Client: Which surface does this antibody Fv cover on its target, a gamma-glutamylcyclotransferase family protein from Photobacterium?

Target: MELVFVYGTLRRGESNHALLQHAKCLGEAVVSSGYVLHDLGPYPGVIVDKHSQAPLHGEVYQVDSETFAALDRLEEYPTGYDRELVVTPYGAAWLYVYLHSVTHAPVISNGDWCRR

Starting design: VH: EVQLQESGPSLVKPSQTLSLTCSVTGDSITGGYWSWIRKFPGNKLEYMGYIYYDGRADYHPSLKSRISITRDTSKNQYYLQLNSVTTEDTATYYCARGRGSYWGQGTSVTVSS VL: DIVLTQSPATLSVTPGDSVSLSCRASQSIDLFLHWYQQKSHESPRLLIKYVRELFSGIPSRFSGSGSGTDFTLSINSVETEDFGMYFCQQVYDDPYTFGGGTKLEIK

In silico complex, binder last:
């Protein structure tokens, strides 16, 4: 079992949430620094930026190996997104970080895909 | 697949500037961040610094006074400049994606008079 | 800087043996440790992220364990292509640092 922090289309009410419908939601969390959320259009991407103090809002799920593999396929790990470990109130959780260009993708300055 | 390749001189004289190029294929350097790492004789690795998706760079504190990492996005290349080199800068220099998920082949640089 | 101390410096084994390589941090780095392999005349390659997560394409005979200050890379049934250098790297705090390496060589 692993913890995954989801910030985009996997969140409750979003287009890919069905991949998590059998996973236990541990609750909401905010990653307080180190990342910048970008609007890629149909989905978001998070970029590593160690100087960022912007919040990143998300939800933490406990996933089994089958679900984790499905998330990796959705995110095209390790080529589309990479995985990083972040600390949450529920424990260390995996965060998918976008690897392609964000030159033309606006920042979501409040760090919340669902309130963009 | 992302590939990185270093190029530059193999011999540099003391007090001169070492200039290296990393050519990247398979993805854009305007995503993620991109690093320079060197390996000294005796197998000591040093993470020298990196350049972010937006062109800002961060450097190892011991190198900050003499290092510069820059890029040319139209060529999908990023660069290392290391000023005022000494024989202690003799090493194999690598470019790498992020913290080291993909590495270039490395280029051996000797600093000698 | 966070210092990583790898031991042993050299480990001589026969193919088929199982081995463990140690990495110790000068302060707690939680789970923020990566492992790399570098074969002779090759560049390093990432083996394991965050103590135990195998990178894409890495054989399951590689595994990792530990937390805090003490970490282990294990190779179950060493194969001939596994000989080379192994480095740990902390990704907890800037500047990121590497251990001094362990050389895995044929007995």
């Amino acid at each position: 079992m692993e913890l995954v922090f989801v910030y985009g289309t996997l969140r409750r009410g979003e287009s890919n949430h069905a991949l998590l419908q059998h996973a236990k939601c541990l609750g909401e969390a905010v990653v307080s620094s180190g990342y910048v959320l970008h609007d890629l259009g149909p989905y978001p991407g998070v970029i590593v930026d160690k100087h960022s103090q912007a919040p990143l809002h998300g939800e933490v799920y406990q996933v089994d190996s089958e679900t984790f593999a499905a998330l990796d396929r959705l995110e095209e790990y390790p080529t589309g997104y990479d995985r990083e470990l972040v600390v949450t109130p529920y424990g260390a959780a995996w965060l998918y970080v976008y690897l392609h260009s964000v030159t033309h993708a606006p920042v979501i300055s409040n760090g919340d895909w669902c309130r963009r | 697949e992302v590939q990185l390749q270093e190029s530059g001189p193999s011999l540099v004289k003391p007090s001169q500037t070492l200039s290296l190029t990393c050519s990247v294929t398979g993805d854009s350097i305007t995503g993620g961040y991109w690093s320079w790492i060197r390996k000294f004789p005796g197998n000591k690795l040093e993470y020298m610094g990196y350049i972010y998706y937006d062109g800002r760079a961060d450097y190892h504190p011991s190198l900050k006074s003499r290092i510069s990492i820059t890029r040319d996005t139209s060529k999908n290349q990023y660069y290392l400049q290391l000023n005022s080199v000494t024989t202690e800068d003799t090493a194999t220099y690598y470019c790498a994606r992020g913290r080291g998920s993909y590495w270039g082949q490395g280029t051996s640089v000797t600093v000698s008079s | 800087d966070i210092v990583l101390t790898q031991s042993p410096a050299t480990l001589s084994v026969t193919p088929g043996d199982s081995v463990s390589l140690s990495c110790r941090a000068s302060q707690s780095i939680d789970l923020f440790l990566h492992w790399y392999q570098q074969k002779s005349h090759e560049s390093p390659r990432l083996l394991i992220k965050y103590v135990r997560e195998l990178f894409s394409g890495i054989p399951s005979r590689f595994s990792g364990s530990g937390s805090g200050t003490d970490f282990t890379l294990s190779i179950n049934s060493v194969e001939t292509e596994d000989f080379g250098m192994y480095f740990c790297q902390q990704v907890y705090d800037d500047p990121y640092t590497f251990g001094g390496g362990t050389k895995l060589e044929i007995k």

Consultant: It covers several strands and neighbouring loops, where hydrophobic patches lie among charged residues. Every structure and effect here comes from computational prediction, not measurement. Numbering is sequential along each chain. Binder residues are marked heavy-chain or light-chain, and the rest are the target's. Each variant is compared with the template, the best design so far.

Client: Could light-chain R to K at position 52, with S to I at position 56, give a tighter hold?

Consultant: Yes, a tighter hold is predicted, and both edits enter the template. In CDR-L2, lysine only grazes E2, as arginine does, while isoleucine takes over serine's contact with P78. A larger nonpolar group may suit that proline ring, but neither edit is tested alone.

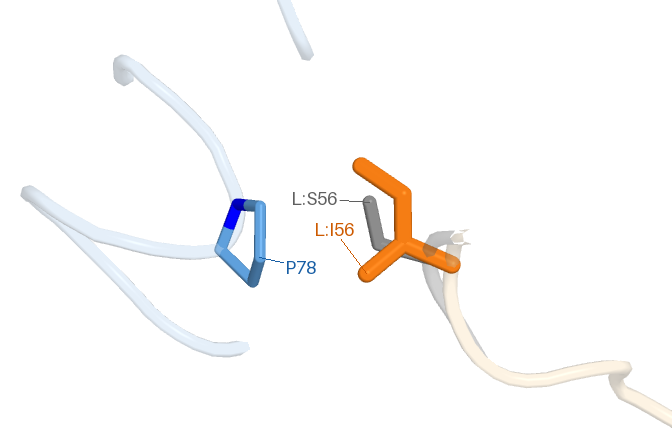
Light-chain S to I at position 56 beside P78, with the old side chain gray, the new orange and the target blue. Here and below, any dashes link polar atoms that lie close in one sampled model; some don't hold up in repeat predictions, and the text doesn't count them.

Client: How would light-chain V to A at position 51, with Y to F at position 96, change engagement?

Consultant: It greatly weakens predicted engagement. Neither residue at light-chain 51 makes steady target contact. The CDR-L3 tyrosine hydrogen-bonds to K50 and rests against it, whereas phenylalanine, lacking the hydroxyl, does neither. Either edit could be responsible.

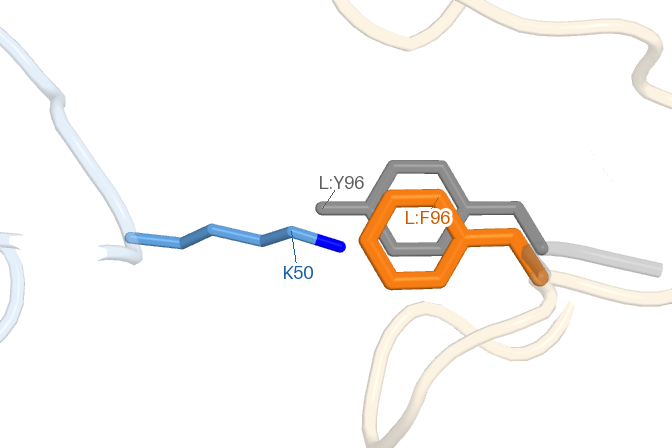
Light-chain Y to F at position 96, with target K50.

Client: Will the target be bound less tightly after heavy-chain Y to R at position 52?

Consultant: Yes, far less tightly, in the prediction. This CDR-H2 tyrosine hydrogen-bonds to the K50 backbone and lies against H51. Arginine yields no reliable bound arrangement, perhaps because a flexible cation replaces a ring near a lysine.

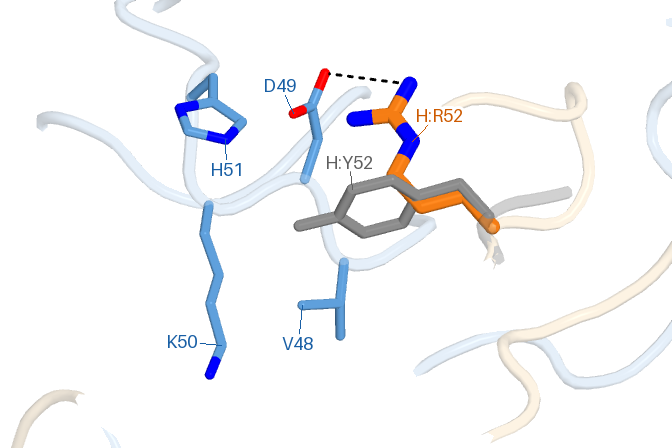
Heavy-chain Y to R at position 52, with target V48, D49, K50 and H51.

Client: Could light-chain Y to S at position 50 tighten the hold?

Consultant: No, the modelled hold is looser. The CDR-L2 tyrosine spans E84, L85 and W94. Serine keeps the latter two but seems too short to reach E84.

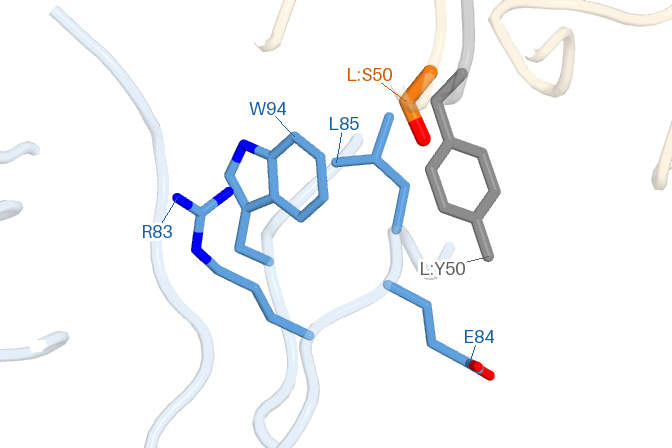
Light-chain Y to S at position 50, with target E84, L85 and W94.

Client: What happens to engagement with heavy-chain G to S at position 31 plus light-chain Y to V at position 50?

Consultant: Predicted engagement falls sharply. In the template, the CDR-H1 glycine skims L99, H100 and S101, and the tyrosine covers E84, L85 and W94. The variant cannot be placed with confidence, so its contacts and each edit's share are unknown.

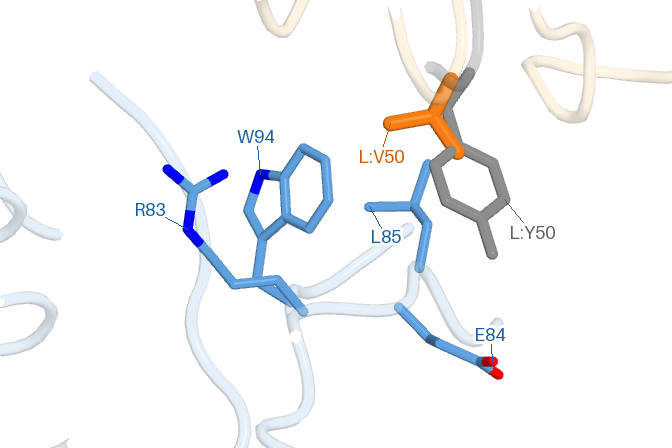
Light-chain Y to V at position 50, with target E84, L85 and W94.

Client: Will binding be looser after light-chain Y to M at position 50?

Consultant: Yes, it is predicted to loosen. Methionine retains L85 and W94 but, like serine, loses E84. A flexible hydrophobic chain apparently cannot replace the broad tyrosine ring.

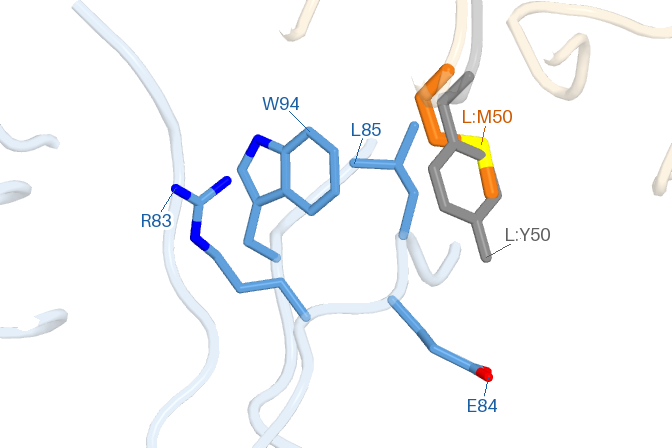
Light-chain Y to M at position 50, with target E84, L85 and W94.

Client: Could heavy-chain Y to F at position 33 give a firmer hold?

Consultant: Yes, the computed hold is firmer, and the edit joins the template. Both CDR-H1 rings sit against V48, while heavy-chain Y50 loses its packing with K50. Dropping the hydroxyl may suit the nonpolar valine, though no new contact explains the gain.

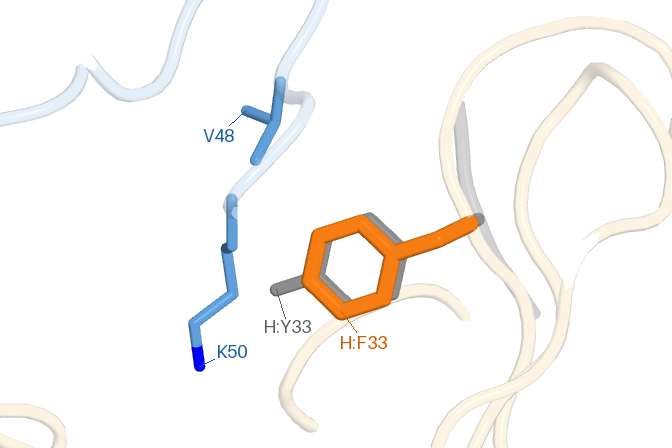
Heavy-chain Y to F at position 33, with target V48 and K50.

Client: How would heavy-chain R to F at position 99, with light-chain E to K at position 53, affect engagement?

Consultant: It is predicted to be much weaker. The CDR-H3 arginine forms a salt bridge with E84, and the CDR-L2 glutamate forms one with R83 while touching W94. No dependable complex emerges afterward, plausibly because one charge is removed and the other reversed.

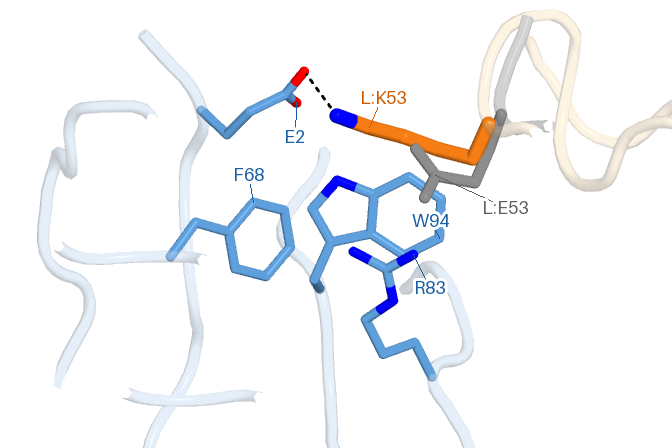
Light-chain E to K at position 53, with target E2, R83 and W94.

Client: Will the target be held less tightly after just light-chain E to I at position 53?

Consultant: Yes, far less tightly, as modelled. Isoleucine still touches W94 but cannot pair with R83, which suggests that the salt bridge is this position's main contribution.

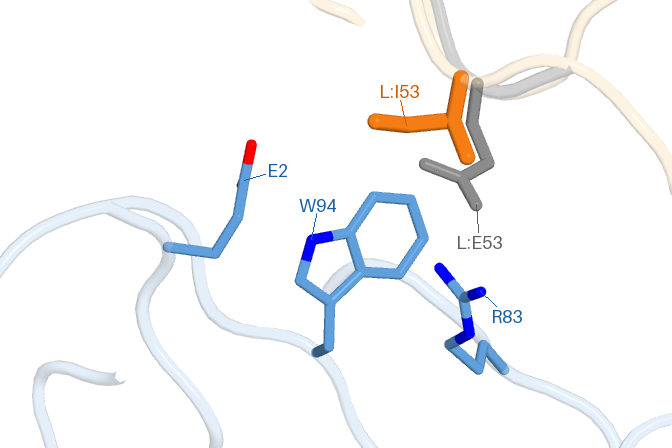
Light-chain E to I at position 53, with target E2, R83 and W94.

Client: Could light-chain Y to L at position 50 improve the hold?

Consultant: No, a looser hold is expected. Leucine keeps L85 and W94 and again misses E84, pointing to the value of tyrosine's reach. A new salt bridge from light-chain K52 to E2 does not make up the difference.

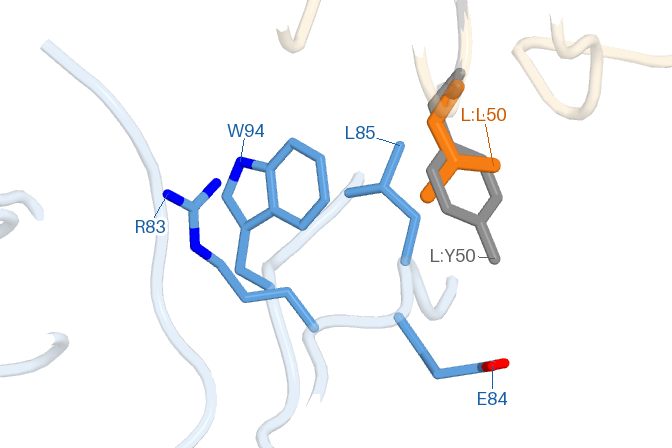
Light-chain Y to L at position 50, with target E84, L85 and W94.

Client: How would heavy-chain T to D at position 30 change engagement?

Consultant: It weakens computed engagement. The CDR-H1 threonine hydrogen-bonds to S101, whereas aspartate rests against S101 and bonds to T103 instead. That exchange may not repay the cost of stripping water from a charged group.

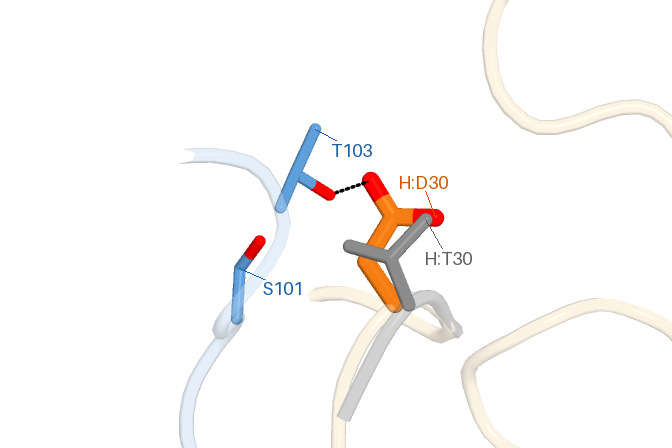
Heavy-chain T to D at position 30, with target S101 and T103.

Client: Will binding loosen with heavy-chain D to A at position 58?

Consultant: Yes, predicted binding is looser. This CDR-H2 aspartate touches and hydrogen-bonds to H51, and alanine loses both interactions. Light-chain E53 also ends up near E2, possibly adding repulsion.

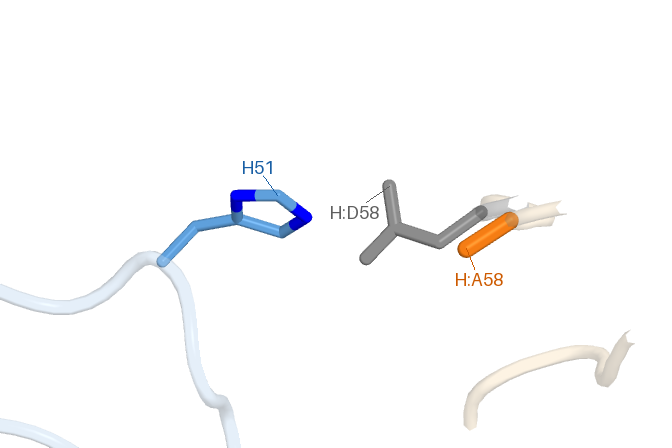
Heavy-chain D to A at position 58, with target H51.

Client: Could heavy-chain G to L at position 32, with D to L at position 58, tighten the hold?

Consultant: No, the modelled hold is far looser. Where the CDR-H1 glycine only brushes L99, leucine meets V48 and L99, but heavy-chain R97 loses its packing and backbone hydrogen bond with L99. Heavy-chain L58 touches H51 without aspartate's hydrogen bond. Crowding and lost polar bonds could both contribute.

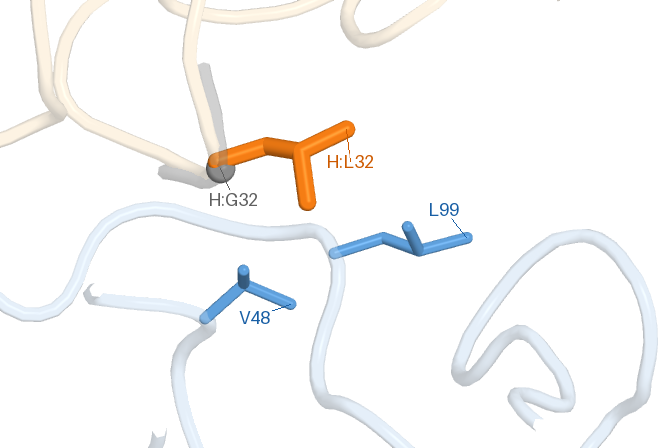
Heavy-chain G to L at position 32, with target V48 and L99.

Client: What would heavy-chain Y to L at position 53 do to engagement?

Consultant: It weakens predicted engagement severely. This CDR-H2 tyrosine nestles against I47, D49 and V102 and hydrogen-bonds to D49. Leucine leaves the binder's placement uncertain, suggesting that hydrophobicity alone is insufficient at this mixed site.

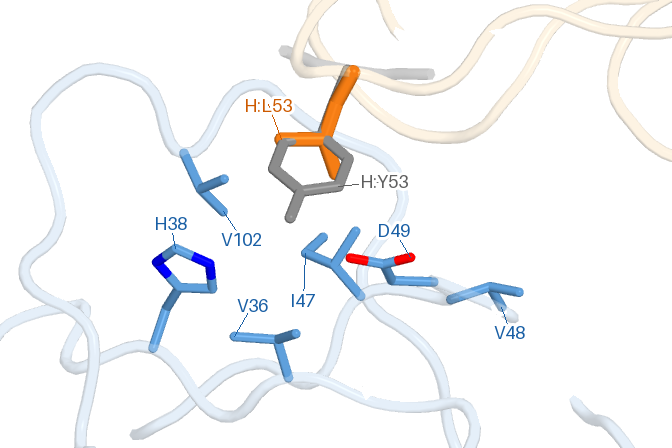
Heavy-chain Y to L at position 53, with target I47, D49 and V102.

Client: Will the target be bound less tightly after light-chain F to Y at position 55?

Consultant: No, more tightly in the prediction, so the template takes this edit. The CDR-L2 phenylalanine only skims Y77, while tyrosine settles against P78. Aromatic rings often pair well with proline, which may account for the gain.

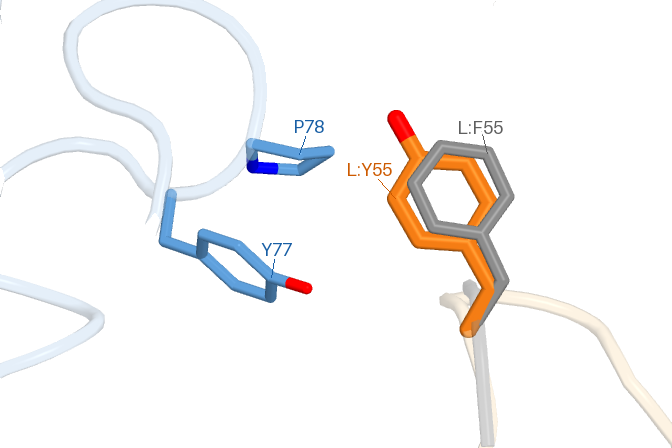
Light-chain F to Y at position 55, with target Y77 and P78.

Client: Could heavy-chain Y to D at position 50 give a tighter hold?

Consultant: Yes, a tighter hold is predicted, and the edit is kept. In the current template this CDR-H2 tyrosine touches and hydrogen-bonds to K50, which aspartate scarcely reaches. Heavy-chain Y52 trades its H51 contact and K50 backbone bond for packing against V48 and K50. Heavy-chain D58 gains contact with K50, and light-chain Y96 loses its hydrogen bond to it. A roomier, more acidic setting may suit the lysine.

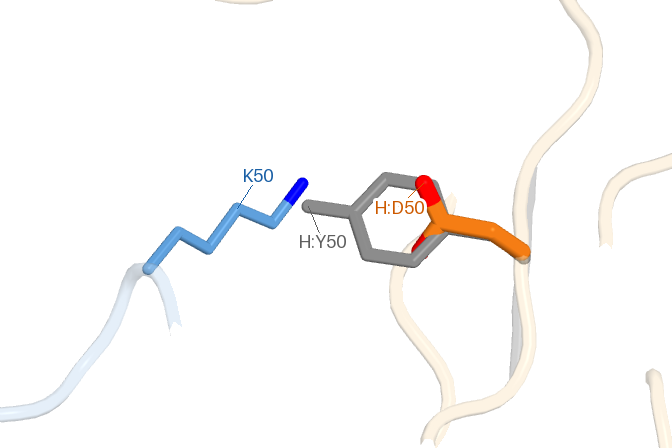
Heavy-chain Y to D at position 50, with target K50.

Client: Which design is best overall?

Consultant: That last variant, which has a confidently modelled interface and is predicted to bind far better than the start. It carries heavy-chain F33 and D50 and light-chain K52, Y55 and I56.

Final design: VH: EVQLQESGPSLVKPSQTLSLTCSVTGDSITGGFWSWIRKFPGNKLEYMGDIYYDGRADYHPSLKSRISITRDTSKNQYYLQLNSVTTEDTATYYCARGRGSYWGQGTSVTVSS VL: DIVLTQSPATLSVTPGDSVSLSCRASQSIDLFLHWYQQKSHESPRLLIKYVKELYIGIPSRFSGSGSGTDFTLSINSVETEDFGMYFCQQVYDDPYTFGGGTKLEIK

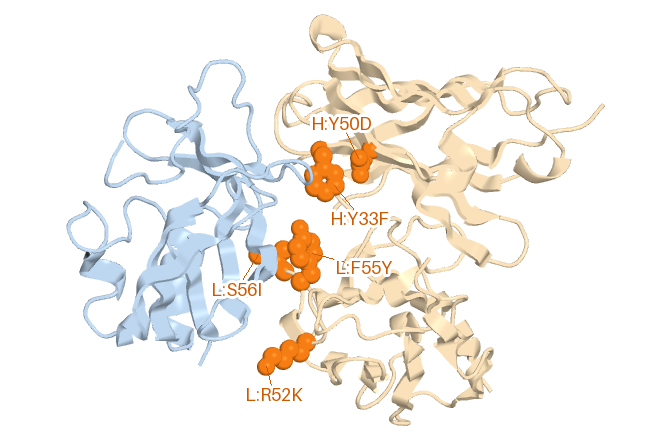
The whole final complex, with the target pale blue, the binder pale orange and side chains that differ from the start as orange spheres.

Client: What does this target want from a binder?

Consultant: The predictions favor aromatic packing flanked by matched charges. Along I47 to H51, that means heavy-chain tyrosines at 52 and 53, phenylalanine at 33, and aspartates at 50 and 58. Around R83 to L85 and W94, they favor light-chain tyrosine at 50 and glutamate at 53. Heavy-chain R99 opposite E84 and light-chain I56 against P78 also look useful, though neither is tested alone. Heavy-chain T30 suits S101, and light-chain Y55 is preferred to phenylalanine, although its P78 contact does not persist in the final complex.

The predictions argue against exchanging the tyrosines at heavy-chain 52 and 53 or light-chain 50 for nonaromatic residues, and against replacing well-paired charged groups with hydrophobic ones, even where some packing survives.